# Side-chain replacements in a minibinder against a Hyphomicrobiales metallopeptidase domain protein

The target was a peptidase metallopeptidase domain-containing protein from Hyphomicrobiales.

Target sequence: MLLALSLSWSANAQPALPSGVSEMELFGTVIRGSKWDIKEIPVCWENLKAKDGAYADLVRKSVAETWETAAQGGVRFAKTWPACTGGAPGIHVRIADEGAHTDVVGKYLDGKPSGMTLNFSFNHWSKGCQDKREFCIRAVAVHEFGHALGFTHEQNRDDAPEQCRNEKASGSLGDYKVTKYDPDSIMNYCNSAWNGNGQLSPLDIAAVRTFYPS

Starting binder sequence: EKFTRREVVFIAMLELIEKLRKAGNKRAAKVIAEVLVEIAVNGTPDPEDASAEELAEIIEKVHIKLFKGKNSDVFNEEVKAELKRLLEKYINL

Structure prediction before any mutation:
Amino acid sequence: MLLALSLSWSANAQPALPSGVSEMELFGTVIRGSKWDIKEIPVCWENLKAKDGAYADLVRKSVAETWETAAQGGVRFAKTWPACTGGAPGIHVRIADEGAHTDVVGKYLDGKPSGMTLNFSFNHWSKGCQDKREFCIRAVAVHEFGHALGFTHEQNRDDAPEQCRNEKASGSLGDYKVTKYDPDSIMNYCNSAWNGNGQLSPLDIAAVRTFYPS
Amino acid sequence: EKFTRREVVFIAMLELIEKLRKAGNKRAAKVIAEVLVEIAVNGTPDPEDASAEELAEIIEKVHIKLFKGKNSDVFNEEVKAELKRLLEKYINL
């Protein structure tokens, strides 16, 4: 297996930046290039088991209560998320005991096998979530579906508290890069954003309404 | 494809917020963020073809209305000048 594909695993959340281009100059371009051209985004489960149905319902509800409510009709996800079939359009969600992640953003997820990975068990990753499983499932799902809409955060070491700047990109709660300008954003894993139970910040709402106008 | 003027406003104001936070001016960053949210939530239709100056005037009017004329000490001439510069940057991007 050519390792170049394996080396781009974590890079699937953000494209490589051209030399000399700042994150802010590319932020709007990345979002616009990854923005879905359809208002109802299909989603399917690759490996949902019957025992996990309540957690799947929690994910669907959490996304409805946050991104879809904030978008006010500018974008939504399909109401029913069936099992993925061959060539299924939209977001393919895999359930695994790994650091939750989304390999690419926005419409680049369309039809991509295992484009999004969620964790329902936390047996080996983010074990503290075993005591607050529903909170973690909600918060992670809302974060990953922000990536599914094309929203990214790049770590800005100058803006982050020291403990945030040293976190590694592995596992679900400790593995995401620190955001740089909204400590309350669901797209910021480092601070108390997790204590909002997957709630969007005012800037998250502003973003979805700006880029997905109704 | 060009950015819409609503997108230009969002991106320019977001960069301004980040610059203000880096400079330690958290109060100004918060005021600008509240203005950005107000525009995104309750803003008018996309002001197609608006110049950076016209956009800056729209943003200033929203600030004045939202804060009832308060907080002009943090949305000062330096901040407004940088806002215009950023708006021009993203209109031409």

All structures and binding outcomes described here were predicted by computer, and none was measured in an experiment.

## K22V

The replacement K22V, in the binder's first helix, ranked about level with the starting design, which remained the incumbent. K22 had rested against target D159, whereas valine found no lasting partner. The lysine contact therefore seemed to contribute little.

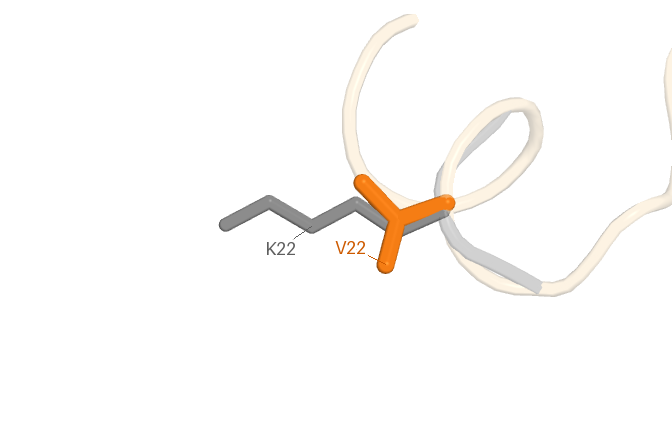
K22V, with the old binder laid onto the new pose and no target residue near enough to draw; close-ups show old side chains in gray, new ones in orange and target residues in blue. Dashes in these pictures mark polar contacts in a single prediction; some don't hold up in repeat predictions, and the text doesn't count them.

## F3M, F10L and A40Y

The mutant combining F3M, F10L and A40Y came out far behind in the prediction. In the incumbent, F3 in the opening loop lay against target G28 and R32, F10 in helix 1 covered target A206, A207, T210 and F211, and A40 in helix 2 met target A206. The mutant could not be placed reliably on the target. Losing either aromatic ring, or crowding position 40, might have been responsible.

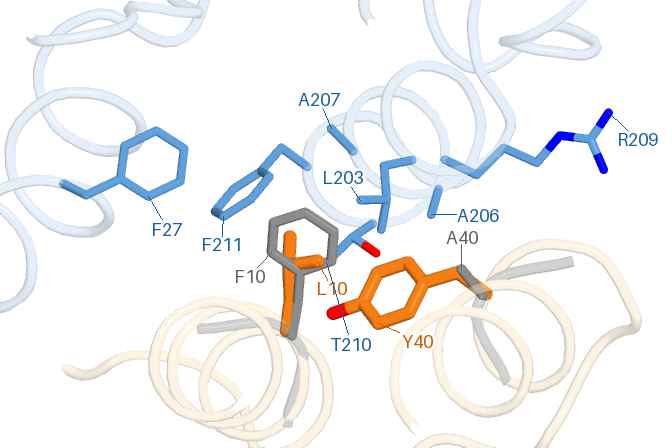
F10L and A40Y, laid onto the earlier pose, with target F27, L203, A206, A207, T210 and F211.

## F3L, I11F, A40V and V41A

Together, F3L, I11F, A40V and V41A ranked far worse than the incumbent. Besides altering F3 and A40, they enlarged binder residue 11, which had touched target F211, and shortened V41, which had grazed target I205 and R209. No dependable binding mode emerged, so keeping binder F10 was evidently not enough by itself.

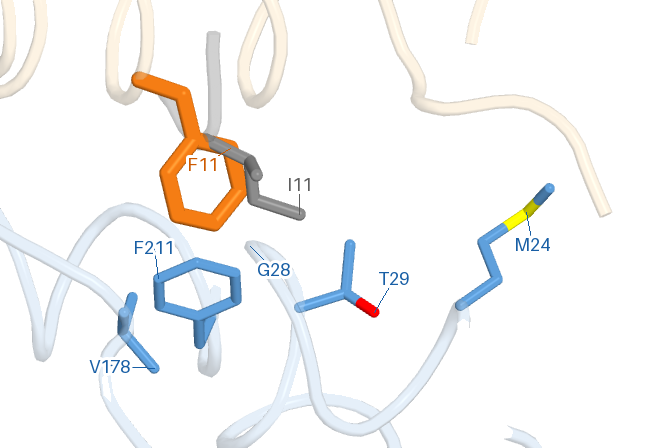
I11F with target M24, G28, T29, V178 and F211.

## K2Q, F10Y, A40Q and V41Y

A mutant carrying K2Q, F10Y, A40Q and V41Y underperformed heavily in silico, and its position on the target was uncertain. Binder K2 had hydrogen-bonded to target R32 through the backbone, which glutamine could in principle also do. The other replacements added bulk or polar groups opposite the target helix bearing A206, making them likelier causes, though none was isolated.

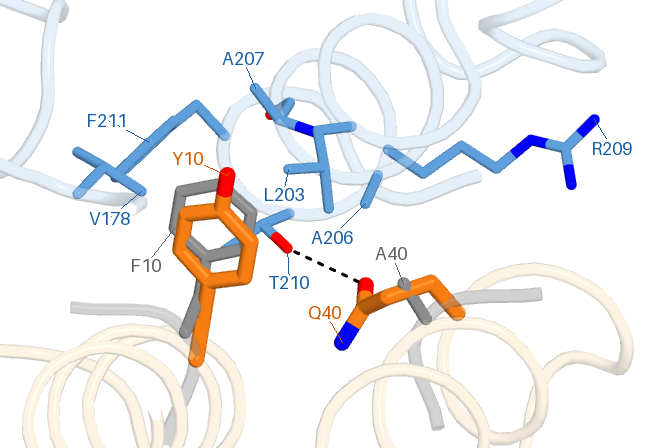
F10Y and A40Q with target L203, A206, A207, R209, T210 and F211.

## E1D, E7H and F10L

E1D, E7H and F10L were jointly predicted to weaken binding greatly. Binder E1 had made a backbone hydrogen bond to target R32, and E7 had formed salt bridges with target R32 and K35. Histidine, being mostly neutral, would substitute poorly in those bridges, and leucine offers less surface than phenylalanine. Without a trustworthy model of the complex, both explanations remained conjecture.

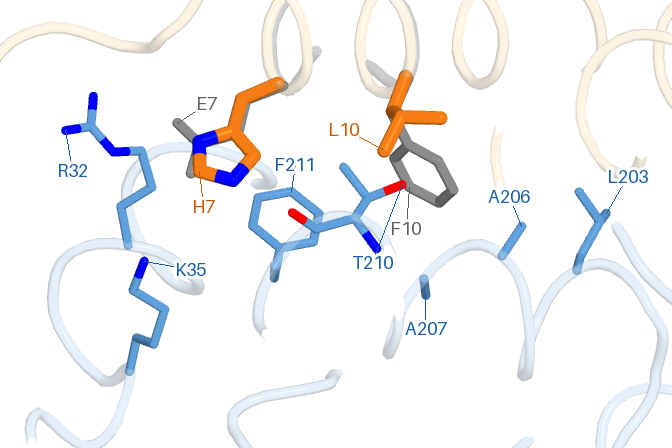
F10L and E7H, laid onto the earlier pose, with target R32, K35, A206, A207, T210 and F211.

## F3Q, F10I and L14Y

With F3Q, F10I and L14Y, the binder fell far behind the incumbent in the prediction. Both interface phenylalanines were gone, and L14, which had leaned on target F27, became larger and more polar. The nonpolar face of the binder was plausibly disrupted, but the mutant's placement was too uncertain to show how.

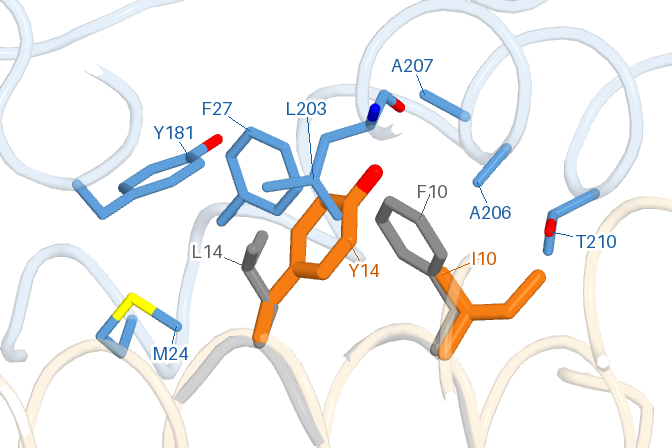
L14Y and F10I, laid onto the earlier pose, with target M24, F27, Y181, L203, A206, A207 and T210.

## E7D, F10K and E15D

The helix 1 replacements E7D, F10K and E15D ranked far worse and yielded no reliable complex. Lysine would bring a charge onto the largely nonpolar patch that binder F10 had covered, and the shorter aspartate at position 7 might not reach target R32 and K35. Binder E15 had only brushed target M24 and seemed to have less to lose.

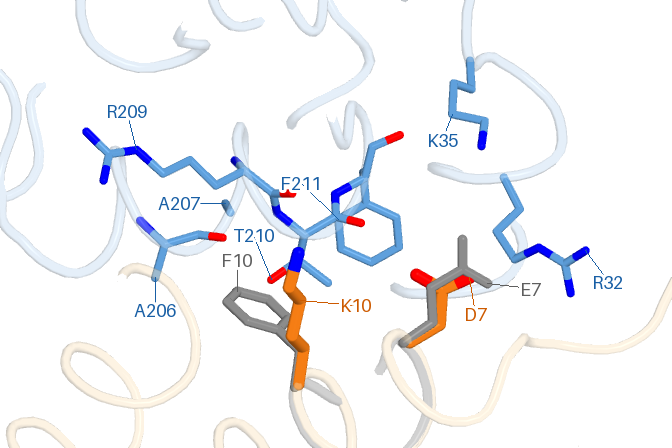
F10K and E7D, laid onto the earlier pose, with target R32, K35, A206, A207, T210 and F211.

## I11L, E18K and A33E

The mutant with I11L, E18K and A33E outperformed the starting design in silico and became the incumbent. Binder L11 kept the contact with target F211 and also reached F27. Binder E18 had sat near the similarly charged target D159, while K18 merely skimmed target E154. In helix 2, E33 lay against target L203, where alanine had made no stable contact.

The binder also shifted, so that its V41 gained a backbone hydrogen bond to target R209 and its V37 left target L203. Better nonpolar packing and relief of charge repulsion could both have helped, but their shares could not be separated.

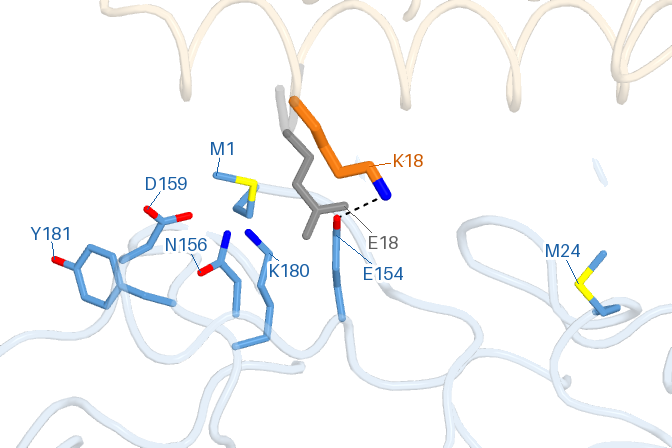
E18K with target M24, E154, N156, D159, K180 and Y181.

## F3D, F10I and I17A

Adding F3D, F10I and I17A to the new incumbent was predicted to weaken binding sharply. Binder F3 had been lying against target F27 and R32, F10 had still covered the patch from target A206 to F211, and I17 had lacked a consistent partner. No credible pose was found, perhaps again because the aromatic rings were lost.

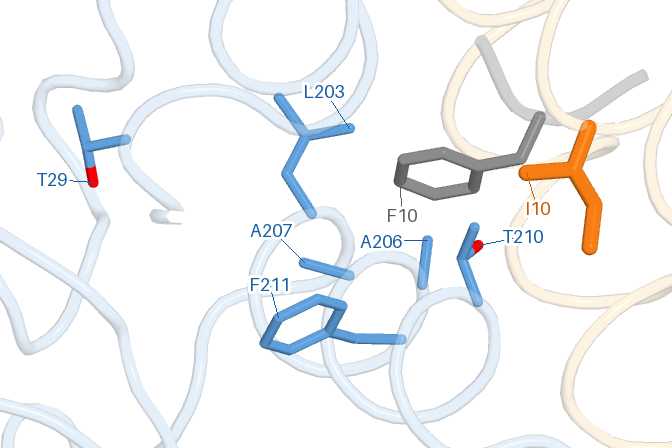
F10I with target T29, L203, A206, A207, T210 and F211.

## L66K

The single replacement L66K, in binder helix 3, came out ahead in the prediction and was carried forward. Neither leucine nor lysine made sustained contact with the target, so the contacts did not explain the gain.

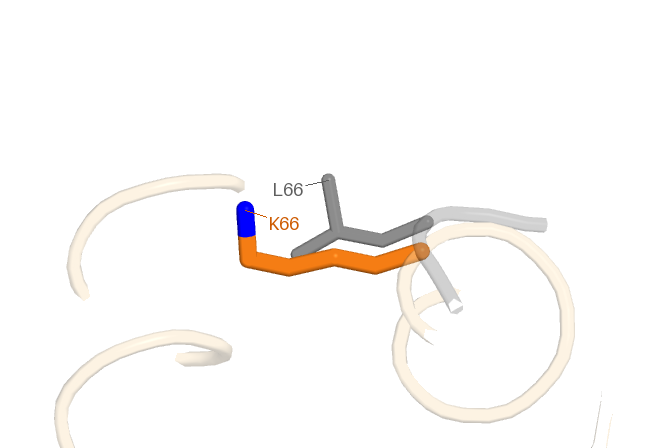
L66K, with no target residue close enough to be drawn.

## K18E, K22E, P47I and S72P

K18E, K22E, P47I and S72P together ranked better, and this mutant took over as the incumbent. The two helix 1 lysines had held no steady contacts, whereas both glutamates formed salt bridges with target K180, although E18 also came near the negatively charged target E23. Binder loop positions 47 and 72 had no regular target partner before or after.

The pose moved as well: binder L14 met target M24, and binder K89 hydrogen-bonded to target S22 and lay against E25. Pairing with K180 was a plausible source of the gain, though it was not tested alone. Since opposite swaps at position 18 had each belonged to an improved mutant, the preferred charge there probably depended on the pose and neighboring residues.

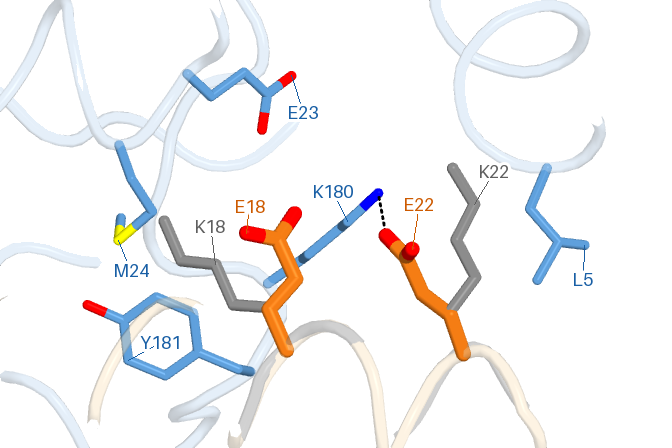
K18E and K22E, with the old binder laid onto the new pose, beside target L5, E23, M24, K180 and Y181.

## F3L, A40L, A50S and L93Q

The combination of F3L, A40L, A50S and L93Q underperformed the incumbent in silico. Binder L3 retained target R32 but lost G28, and L40 only grazed target A206, R209 and T210, where alanine had sat snugly on A206. At the binder's C terminus, Q93 kept just a trace of leucine's contact with target E25, while position 50 remained outside the interface.

Binder V41 gained contact with target I205 and A206, but K89 lost its hydrogen bond to target S22. A looser fit at several sites may have outweighed the added packing.

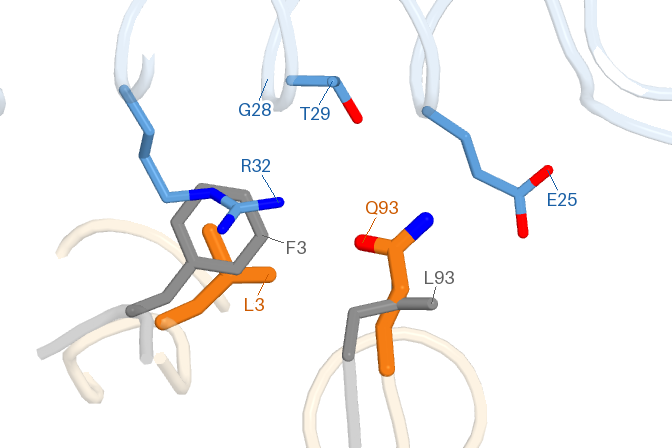
F3L and L93Q with target E25, G28, T29 and R32.

## E1F, F3I and V37I

The prediction put the mutant with E1F, F3I and V37I far behind the incumbent. Binder residue 1 lost its backbone hydrogen bond to target R32, and I3 touched R32 but no longer G28. Binder I37 added target L203 to the existing contact with P202. Elsewhere, packing was lost between binder E18 and target K180, and between binder L93 and target E25. A poorer hold by the opening loop was a reasonable explanation, although V37I could not be cleared.

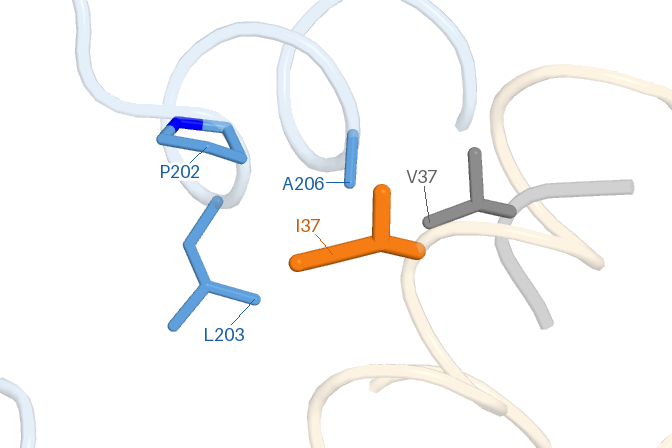
V37I with target P202, L203 and A206.

## V41A

On its own, V41A in binder helix 2 ranked far worse than the incumbent. Valine had pressed against target R209, which alanine scarcely reached. The binder shifted, losing the backbone hydrogen bond from its E1 to target R32 and the contacts of its F3 and L11 with target G28.

Binder F3 and L93 picked up target F27, and L93 made a backbone hydrogen bond to target R32, but these apparently did not compensate. The branched valine seemed to help set the orientation of the whole binder.

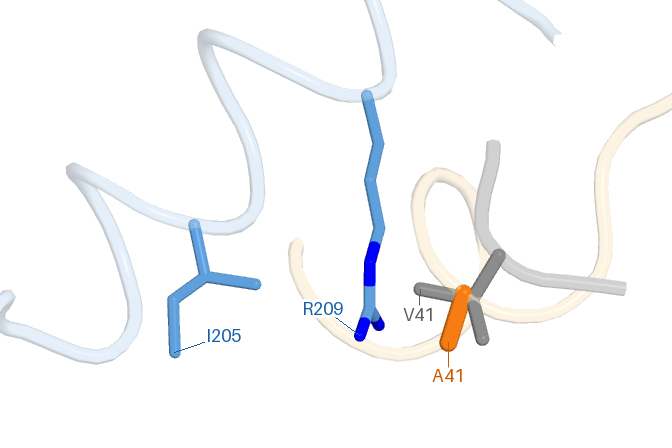
V41A with target I205 and R209.

## F3L, L11M, E18K and L93E

F3L, L11M, E18K and L93E were together predicted to weaken binding by a wide margin. Binder L3 again lost target G28, although M11 kept target F27, G28 and F211 and added M24. Binder K18 gave up the salt bridge to target K180, and E93 hardly touched target E25. Hydrogen bonds from binder K89 to target S22 and from binder Y90 to the backbone of target E25 also disappeared. Placing like charges opposite K180 and E25 may have contributed, alongside the loss of the ring at position 3.

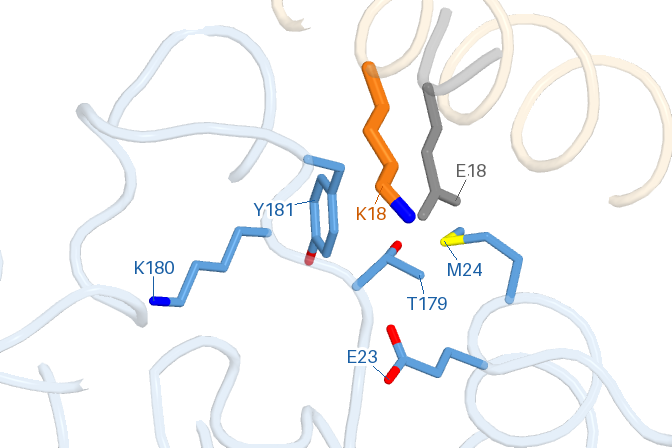
E18K with target E23, M24, T179, K180 and Y181.

## The design with I11L, K22E, A33E, P47I, L66K and S72P

The best design carried I11L, K22E, A33E, P47I, L66K and S72P, with position 18 back at its original glutamate. It ranked far better than the start, and its interface was predicted with confidence.

Final binder sequence: EKFTRREVVFLAMLELIEKLREAGNKRAAKVIEEVLVEIAVNGTPDIEDASAEELAEIIEKVHIKKFKGKNPDVFNEEVKAELKRLLEKYINL

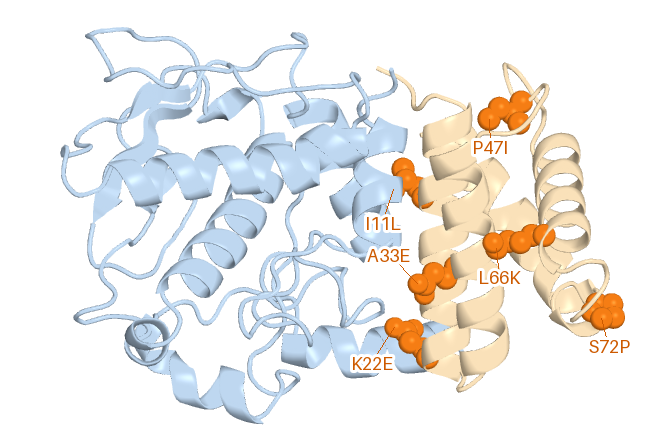
The whole final complex, with the target in pale blue, the binder in pale orange and side chains that differ from the start as orange spheres.

## What the predictions favored

The predictions favored a nonpolar center on binder helix 1, with F10 over target A206, A207, T210 and F211, L11 against target F27, G28 and F211, and L14 on target M24. In the opening loop, F3 spanned target G28 and R32. Every mutant that replaced F3 or F10 ranked worse, though always with other replacements present. On helix 2, E33 and L36 met target L203, V37 met target P202, a small A40 fitted against target A206, and V41 rested on target R209.

Around this center, the preferred binder offered complementary charges: E7 for target K35, E18 and E22 for target K180, and K89 for target E25. Binder Y90 and L93 also lay against E25, and E1 held target R32 through a backbone hydrogen bond. Lysine was favored over leucine at binder position 66, for no reason visible in the contacts.

The clearest thing to avoid was shortening V41 to alanine, which caused a large predicted loss by itself. With less certainty, because the evidence came from combined replacements, the predictions also disfavored replacing F3 or F10, enlarging A40, altering E7, or setting like charges opposite target K180 and E25 in the final pose.